A phenylalanine on one of the target's helices, a turn away from a tryptophan and surrounded by glycines, marks the site explored here. The target is an integron-associated effector binding protein domain-containing protein from the Terrabacteria group, and the binder is a helical miniprotein of 76 residues.

Target sequence: MSQKAIITFQIHQEAFAFLGNENIVTESSDFGQIWGHFFEIGGYEPILPYAVDTKPVNIWCINEQGERIYFQGLFVQNVDKVPEGYKLARFPAGDFLVVTTEWMETNDEAVGDAGNGRVNRYAETVAMPEGYVRNDGPVTAIEKENADTPDGSRYEVWVPIRKVTESGK

Starting binder: MLERFMARLQELRARLGPEEIERIAREVGRALGHDAIAERVIRALRAGELPDQSGIRELYEVIHRIIKAAERRLAQ

Co-folded model of the target and the binder:
């Protein structure tokens, strides 16, 4: 059992499409119910024909009504039919600070308090790179499970960022 | 919700037997790369308890896959 270091790096993500199950999240929301429901409606299976990447993704965003949204799904392209109970959404290109660990040998190491819990906690308060601020656009976080890659397994949190102007905006 | 999933697993366990359910669980754990989660589910089934909920997405995925595999076994 080894404790992998937390690491960070920047990426630029092109505009993308996402197909998944949308949840409005409040202080009373039960994530066991949210995940149980997701698998009851079919989980990832109806999304797979369109998937660009089969690694699970969750997107946190704020809708036009100011509600917190939790999206469970996959990055997709060329969606010609949206499965019942699922939603297709599009997101603009943007910059992200990826918060993750060094690659772990097994998927189990990437899970739980020492895995994704630790990454999530770190991402909540991570310092922004010099010259950047947290971007408060509709997307507030992306969570990606990079399981079973040639390099191993790790959980990633993508924190949206943007470069500040000379006026601090 | 976890209670409902685990109750379904206990029903399937009663019909297939504990050895068969545990074999299915271990096959699912290996296939998903979540052997530890599968063993956690097995321990919870043996004890008649709910498993610890750490790794919620992965836990529900493993449980769901065991249920579906067990249901397929019974349909044969």
């Amino acid at each position: 059992m080894s404790q992998k270091a937390i690491i960070t790096f920047q990426i630029h993500q092109e505009a993308f499409a996402f197909l998944g199950n949308e949840n409005i999240v409040t202080e009373s929301s039960d994530f066991g119910q949210i995940w149980g429901h997701f698998f009851e409606i079919g989980g990832y299976e109806p999304i797979l024909p369109y998937a660009v990447d089969t690694k699970p993704v969750n997107i946190w965003c704020i809708n036009e009504q100011g509600e917190r949204i939790y999206f469970q799904g996959l990055f997709v392209q060329n969606v010609d039919k949206v499965p019942e109970g699922y939603k297709l959404a599009r997101f603009p290109a943007g910059d992200f600070l990826v918060v993750t660990t060094e690659w772990m040998e097994t998927n189990d190491e990437a899970v739980g308090d020492a895995g994704n819990g630790r990454v999530n906690r770190y991402a909540e308060t991570v310092a922004m790179p010099e010259g950047y601020v947290r971007n408060d656009g509709p997307v507030t976080a992306i969570e990606k499970e990079n399981a079973d890659t040639p390099d191993g397994s790790r959980y990633e949190v993508w924190v949206p960022i943007r470069k500040v102007t000379e006026s601090g905006k | 919700m976890l209670e409902r999933f685990m109750a379904r697993l206990q029903e399937l366990r009663a019909r297939l037997g504990p050895e068969e359910i545990e074999r299915i669980a271990r096959e699912v754990g290996r296939a998903l790369g979540h052997d530890a989660i599968a063993e956690r589910v097995i321990r919870a089934l043996r004890a008649g308890e709910l498993p610890d909920q750490s790794g919620i997405r992965e836990l529900y995925e493993v449980i769901h896959r065991i249920i579906k595999a067990a249901e397929r076994r019974l349909a044969q």

Every structure and outcome here reflects a model's prediction of the interface, not a laboratory measurement.

At the start, the binder's N-terminal end and fourth helix lie against the target helix bearing Trp35 and Phe39, while the turn between its second and third helices meets the target's Asn107 and Asp108. Each mutation is made in the best binder so far, called the baseline, and the mutant is judged against it.

We begin with Met1→Leu. The binder's N-terminal methionine rests against the target's Gln33, Gly36, His37 and Glu40. Our model suggests that this mutation severely hinders recognition of the target. The mutant cannot be placed reliably, so there are no new contacts to interpret. Perhaps a slender, flexible methionine follows the helix surface in a way that branched leucine cannot.

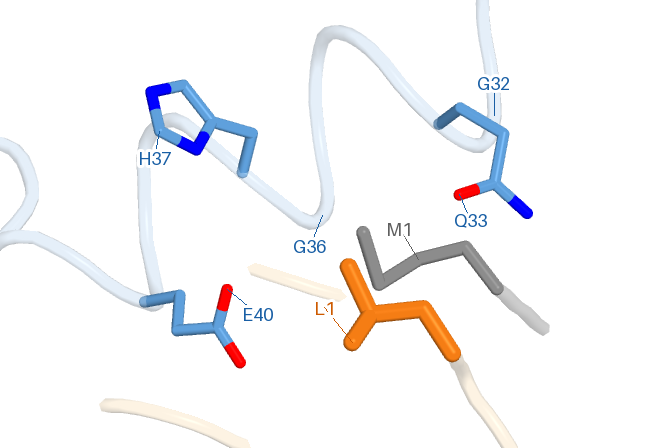
Met1→Leu, with the old side chain in gray, the new one in orange and target residues, including Gln33, Gly36, His37 and Glu40, in blue. Only one of the repeated predictions is pictured each time, with dashes for its possible hydrogen bonds; the text counts only contacts that most of the models share.

Arg57→Val alters a residue of the fourth helix that lies against the target's Trp35 and Pro56 and forms a salt bridge with its Glu145. Relative to the baseline, predicted binding deteriorates sharply. No trustworthy arrangement of the complex emerges. Valine has neither arginine's reach nor its charge, so it probably gives up both the packing and the ion pair.

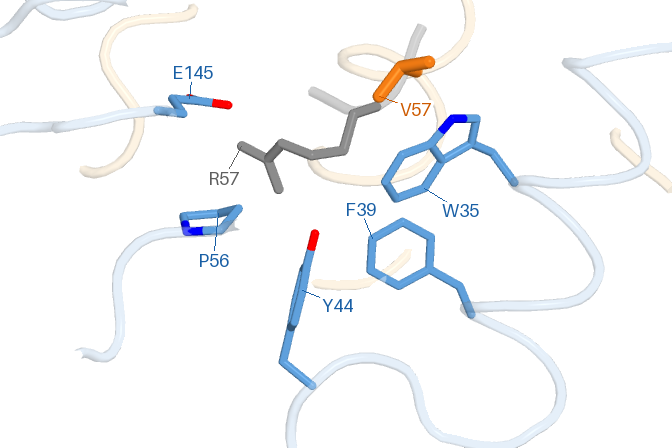
Arg57→Val beside the target's Trp35, Pro56 and Glu145.

In His34→Gln, the original loop histidine touches the target's Asn107 and Asp108 and hydrogen-bonds to the latter. If glutamine is introduced, binding is expected to stay about the same, so the baseline stands. Glutamine only grazes the target, and the binder's Leu32 loses its backbone hydrogen bond to Asn107. These contacts seem dispensable, at least in this setting.

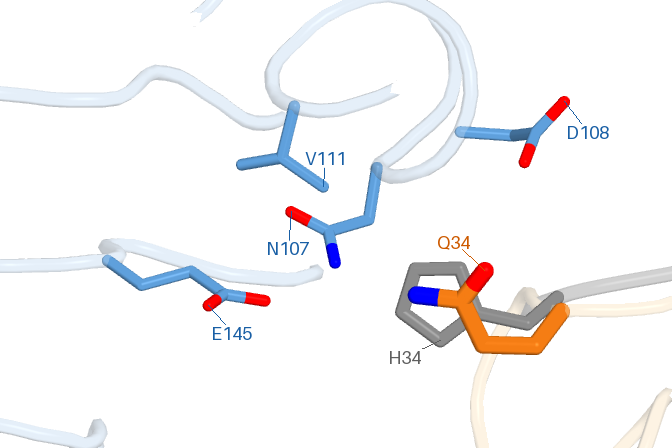
His34→Gln near the target's Asn107, Asp108 and Val111.

Tyr60→Lys replaces a ring that covers the target's Gly32, Trp35, Gly36 and Phe39 and hydrogen-bonds to the Gly32 backbone. The predicted effect is a much looser hold on the target. The model finds no convincing way to seat this mutant. Glycines leave room on a helix face for a flat ring, and a flexible, charged lysine is likely a poor substitute.

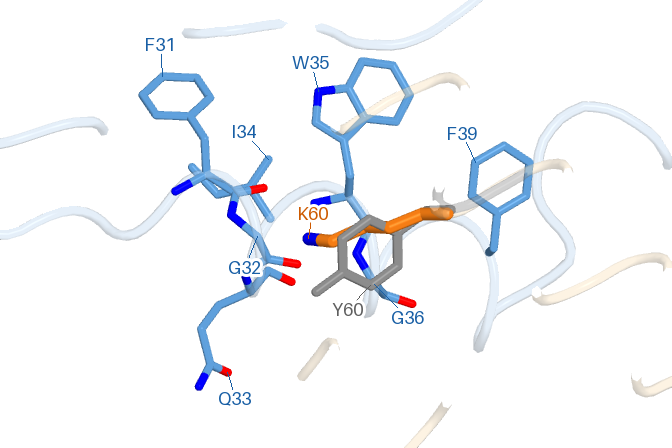
Tyr60→Lys, overlaid on the baseline's pose, with the target's Gly32, Trp35, Gly36 and Phe39.

Next door, Glu61→Leu changes a glutamate that leans on the target's Phe39. Our model suggests that the mutation hinders recognition. Leucine still touches Phe39, so the contacts do not explain the decline. An aromatic neighbor is no guarantee that a hydrophobic side chain will help.

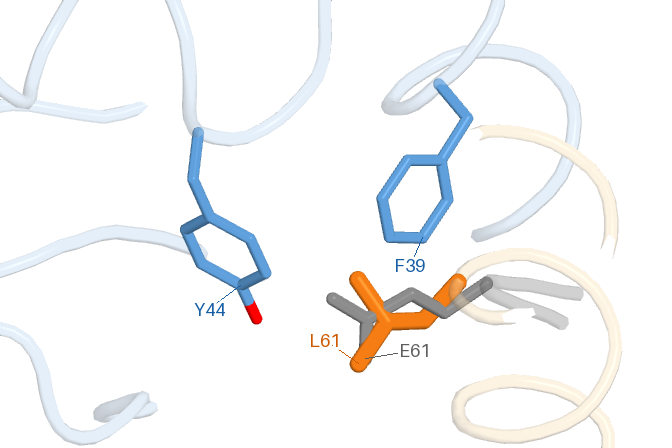
Glu61→Leu beside the target's Phe39 and Tyr44.

Ile37→Glu takes us to the third helix, where isoleucine just brushes the target's Asp108. Compared with the baseline, modelled binding deteriorates. The new carboxylate sits near that of Asp108. Although the binder's His64 gains a hydrogen bond to the target's Phe39 backbone, its Leu32 and His34 lose their hydrogen bonds to the target. Repulsion between the acids plausibly unsettles this region.

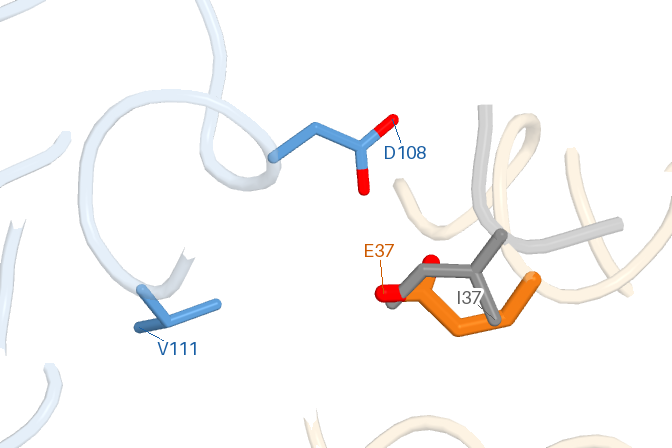
Ile37→Glu near the target's Asp108 and Val111.

His64→Tyr exchanges one ring for another where the fourth helix meets the target's Phe39. If tyrosine is introduced, binding is predicted to improve, and this mutant becomes the baseline. The partner is still Phe39, so no new contact accounts for the gain, though the larger ring may cover it better.

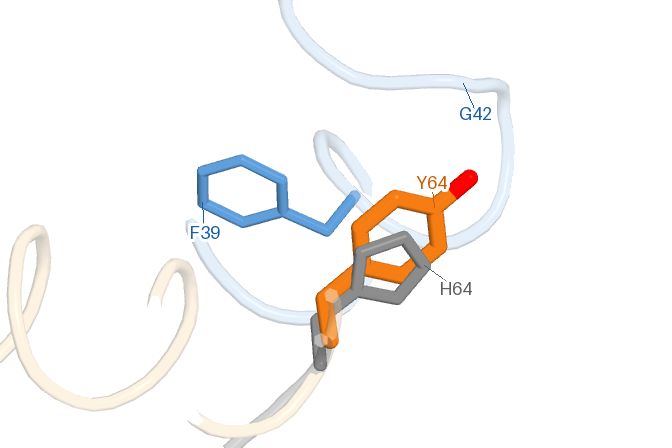
His64→Tyr beside the target's Phe39 and Gly42.

Gly55→Asn adds a side chain just before the fourth helix, where glycine scarcely reaches the target's Val111. The computed hold on the target is tighter, and the mutation joins Tyr64 in the baseline. Asparagine hydrogen-bonds to the Val111 backbone. Packing also spreads elsewhere, with the binder's Phe5 reaching target Phe39 and its Tyr64 reaching target Gly42. The new bond may help settle the whole binder.

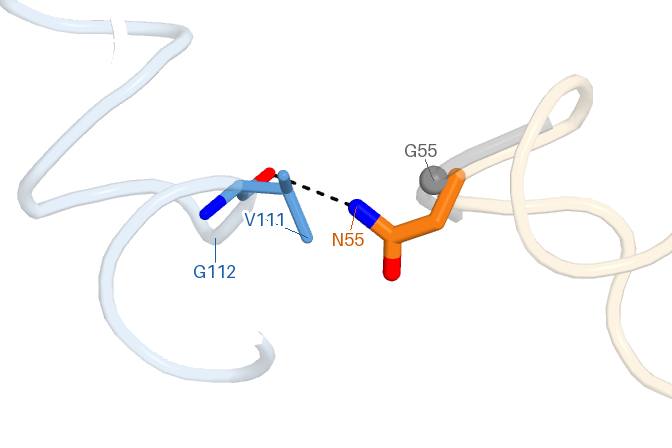
Gly55→Asn near the target's Val111 and Gly112.

Met1→Tyr revisits the methionine, which now contacts the target's Gly36, His37 and Glu40. Our model suggests that tyrosine greatly hinders recognition. It keeps those partners, adds Gln33 and hydrogen-bonds to His37, but the binder's Phe5 comes away from Gly36. Together with the leucine result, this suggests that the position suits an unbranched, adaptable chain more than it rewards extra contacts.

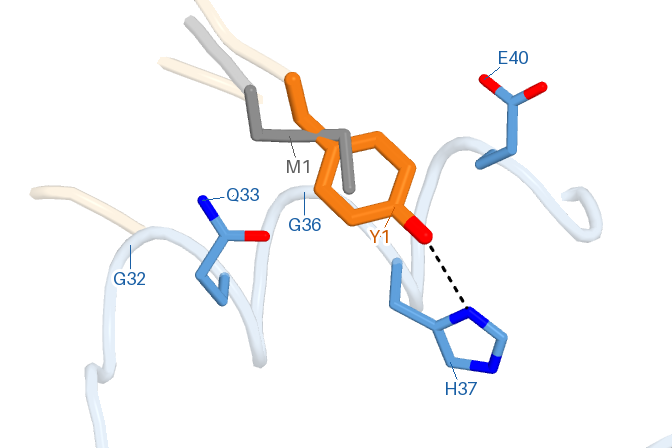
Met1→Tyr with the target's Gln33, Gly36, His37 and Glu40.

Gly33→Thr replaces a loop glycine in only glancing contact with the target's Asn107 and Asp108. Relative to the baseline, predicted binding declines. Threonine hydrogen-bonds to Asn107 and touches target Asp148, but the binder's Leu32 and His34 lose their hydrogen bonds to the target, and its Asp35 ends up near the like-charged Asp108. Glycine probably permits a turn that β-branched threonine distorts.

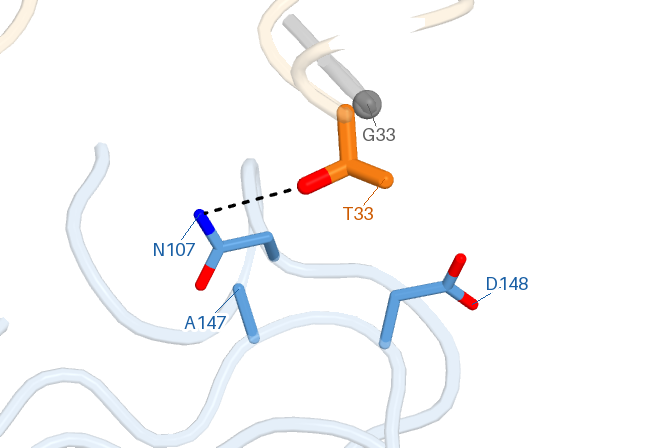
Gly33→Thr near the target's Asn107, Ala147 and Asp148.

Phe5→Val shrinks a side chain of the first helix that lies on the target's Gly36 and Phe39. If valine is introduced, binding is expected to weaken greatly. It makes no lasting contact with the target, and other interactions disappear, including the hydrogen bonds from binder Arg57 to target Tyr44 and from binder Tyr60 to target Gly32. The ring appears to brace the interface well beyond its own neighbors.

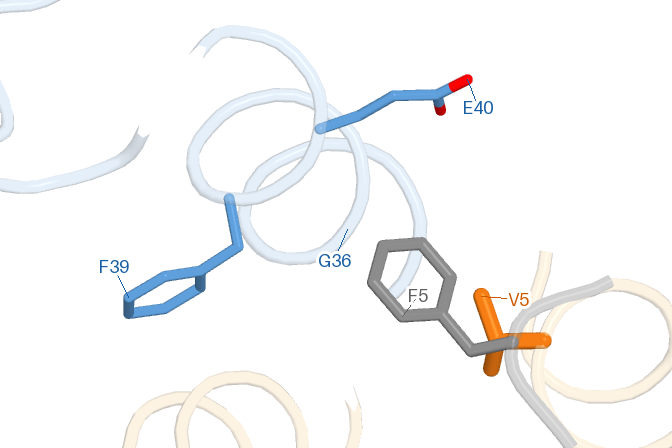
Phe5→Val with the target's Gly36, Phe39 and Glu40.

Tyr64→Gln puts an amide in place of the ring resting on the target's Phe39 and Gly42. The modelled effect is a looser hold. Glutamine touches Phe39 and hydrogen-bonds to its backbone, and the binder's Lys68 gains a salt bridge to target Glu45. Since tyrosine outperforms both glutamine and histidine, a broad aromatic surface may matter more here than added polar links.

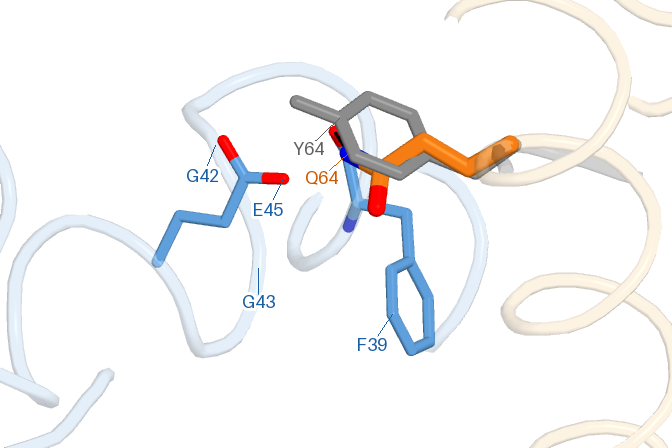
Tyr64→Gln beside the target's Phe39, Gly42 and Glu45.

Ile37→Tyr returns to the isoleucine at the fringe of the target's Asp108. Our model suggests that this mutation strongly hinders recognition. Tyrosine presses against Asp108, while the binder's His34 loses its packing there and its Leu32 loses the bond to target Asn107. Both replacements tried at position 37 disturb the adjacent loop, which isoleucine may help support.

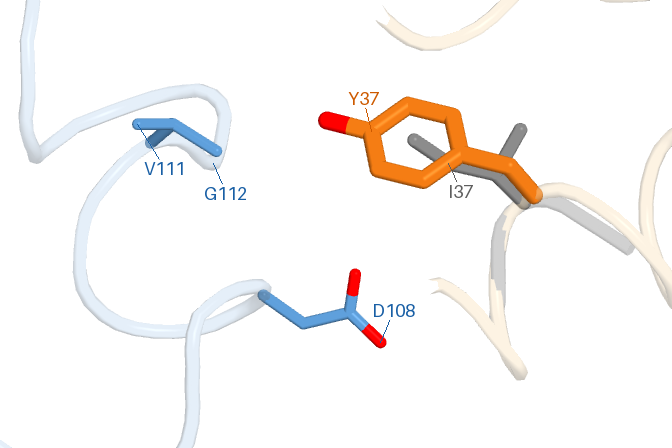
Ile37→Tyr near the target's Asp108, Val111 and Gly112.

Glu58→His changes a glutamate of the fourth helix that touches the target's Val111 and lies near another acid, target Glu145. Against the baseline, computed binding deteriorates. Histidine keeps the Val111 contact, and both packs against and hydrogen-bonds to Glu145. These contacts look favorable and leave the result unexplained.

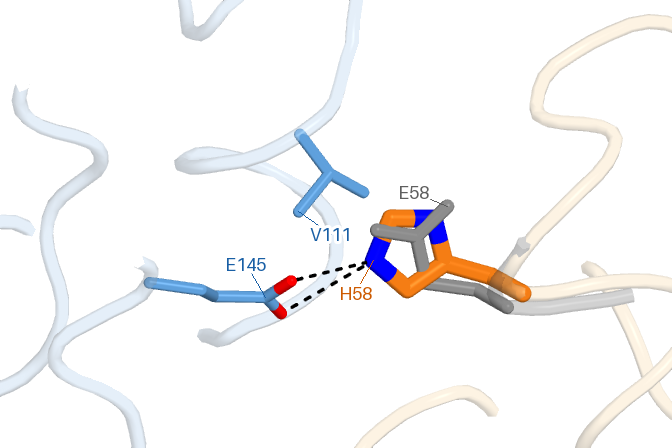
Glu58→His beside the target's Val111 and Glu145.

Glu58→Gln swaps the same glutamate, still next to the target's Val111 and Glu145, for its amide. If glutamine is introduced, binding is predicted to improve, and the mutation enters the baseline. Glutamine stays against Val111 and hydrogen-bonds to Glu145. Histidine also removes the negative charge and makes such a bond, so glutamine's advantage probably lies in doing so while preserving glutamate's shape.

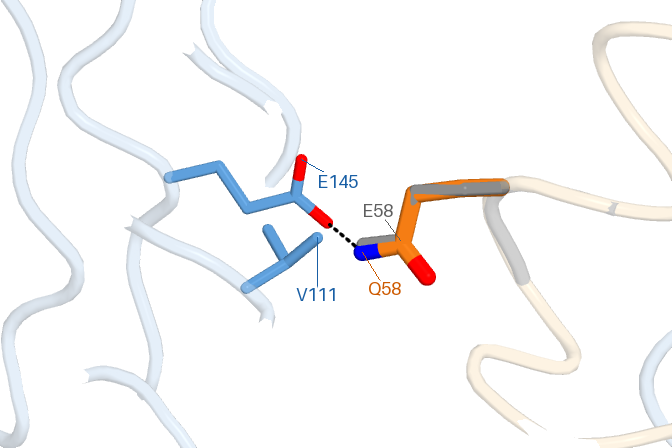
Glu58→Gln beside the target's Val111 and Glu145.

Glu61→Phe replaces a glutamate that by now contacts both Phe39 and Tyr44 of the target. The predicted hold is far looser. Phenylalanine keeps both partners and the binder's His34 gains a hydrogen bond to target Glu145, but binder Phe5 leaves target Gly36 and binder Tyr60 loses its bond to target Gly32. As leucine also fares poorly, this position may prefer a polar residue, with the bulky ring further disturbing its neighbors.

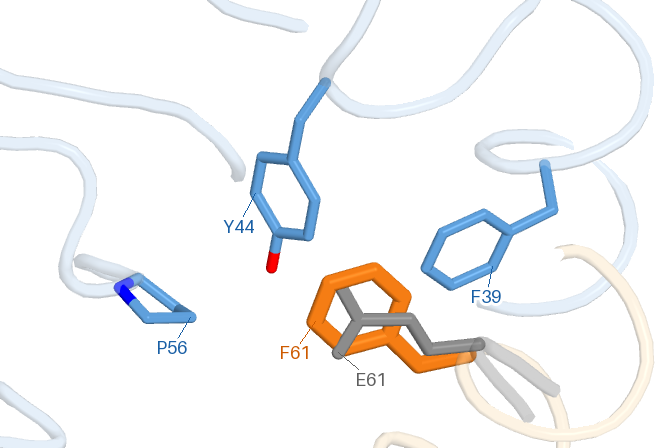
Glu61→Phe with the target's Phe39, Tyr44 and Pro56.

The best design overall carries Gly55→Asn + Glu58→Gln + His64→Tyr. It is predicted to bind far better than the starting binder, and its interface is modelled with confidence.

Final binder: MLERFMARLQELRARLGPEEIERIAREVGRALGHDAIAERVIRALRAGELPDQSNIRQLYEVIYRIIKAAERRLAQ

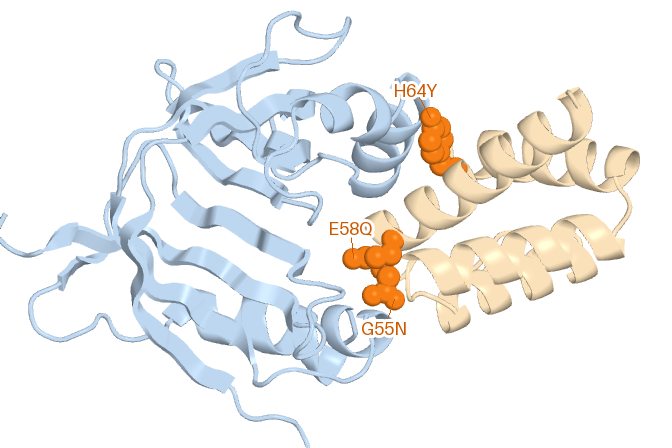
The whole final complex, with the target in pale blue, the binder in pale orange and the side chains that differ from the start as orange spheres.

For this target, the predictions favor aromatic rings at binder positions 5, 60 and 64, gathered around the target's Phe39 and its nearby glycines. In the final design, Tyr64 also hydrogen-bonds to the target's Glu45 and the backbone of its Gly42. Alongside the rings, the predictions favor a flexible methionine at position 1 and a long, positive arginine at 57, which spans the target's Trp35, Tyr44, Pro56 and Glu145. Neutral amides suit positions 55 and 58, where they bond to the target's Val111 backbone and Glu145 respectively.

Near the target's Asn107 and Asp108, the predictions favor keeping the binder's Gly33 and Ile37, while position 34 tolerates glutamine. They argue against placing acids beside the target's Asp108 or Glu145, putting histidine at binder position 58, making its Glu61 hydrophobic, or giving up any of the central rings. An added contact is worth judging by what it displaces elsewhere.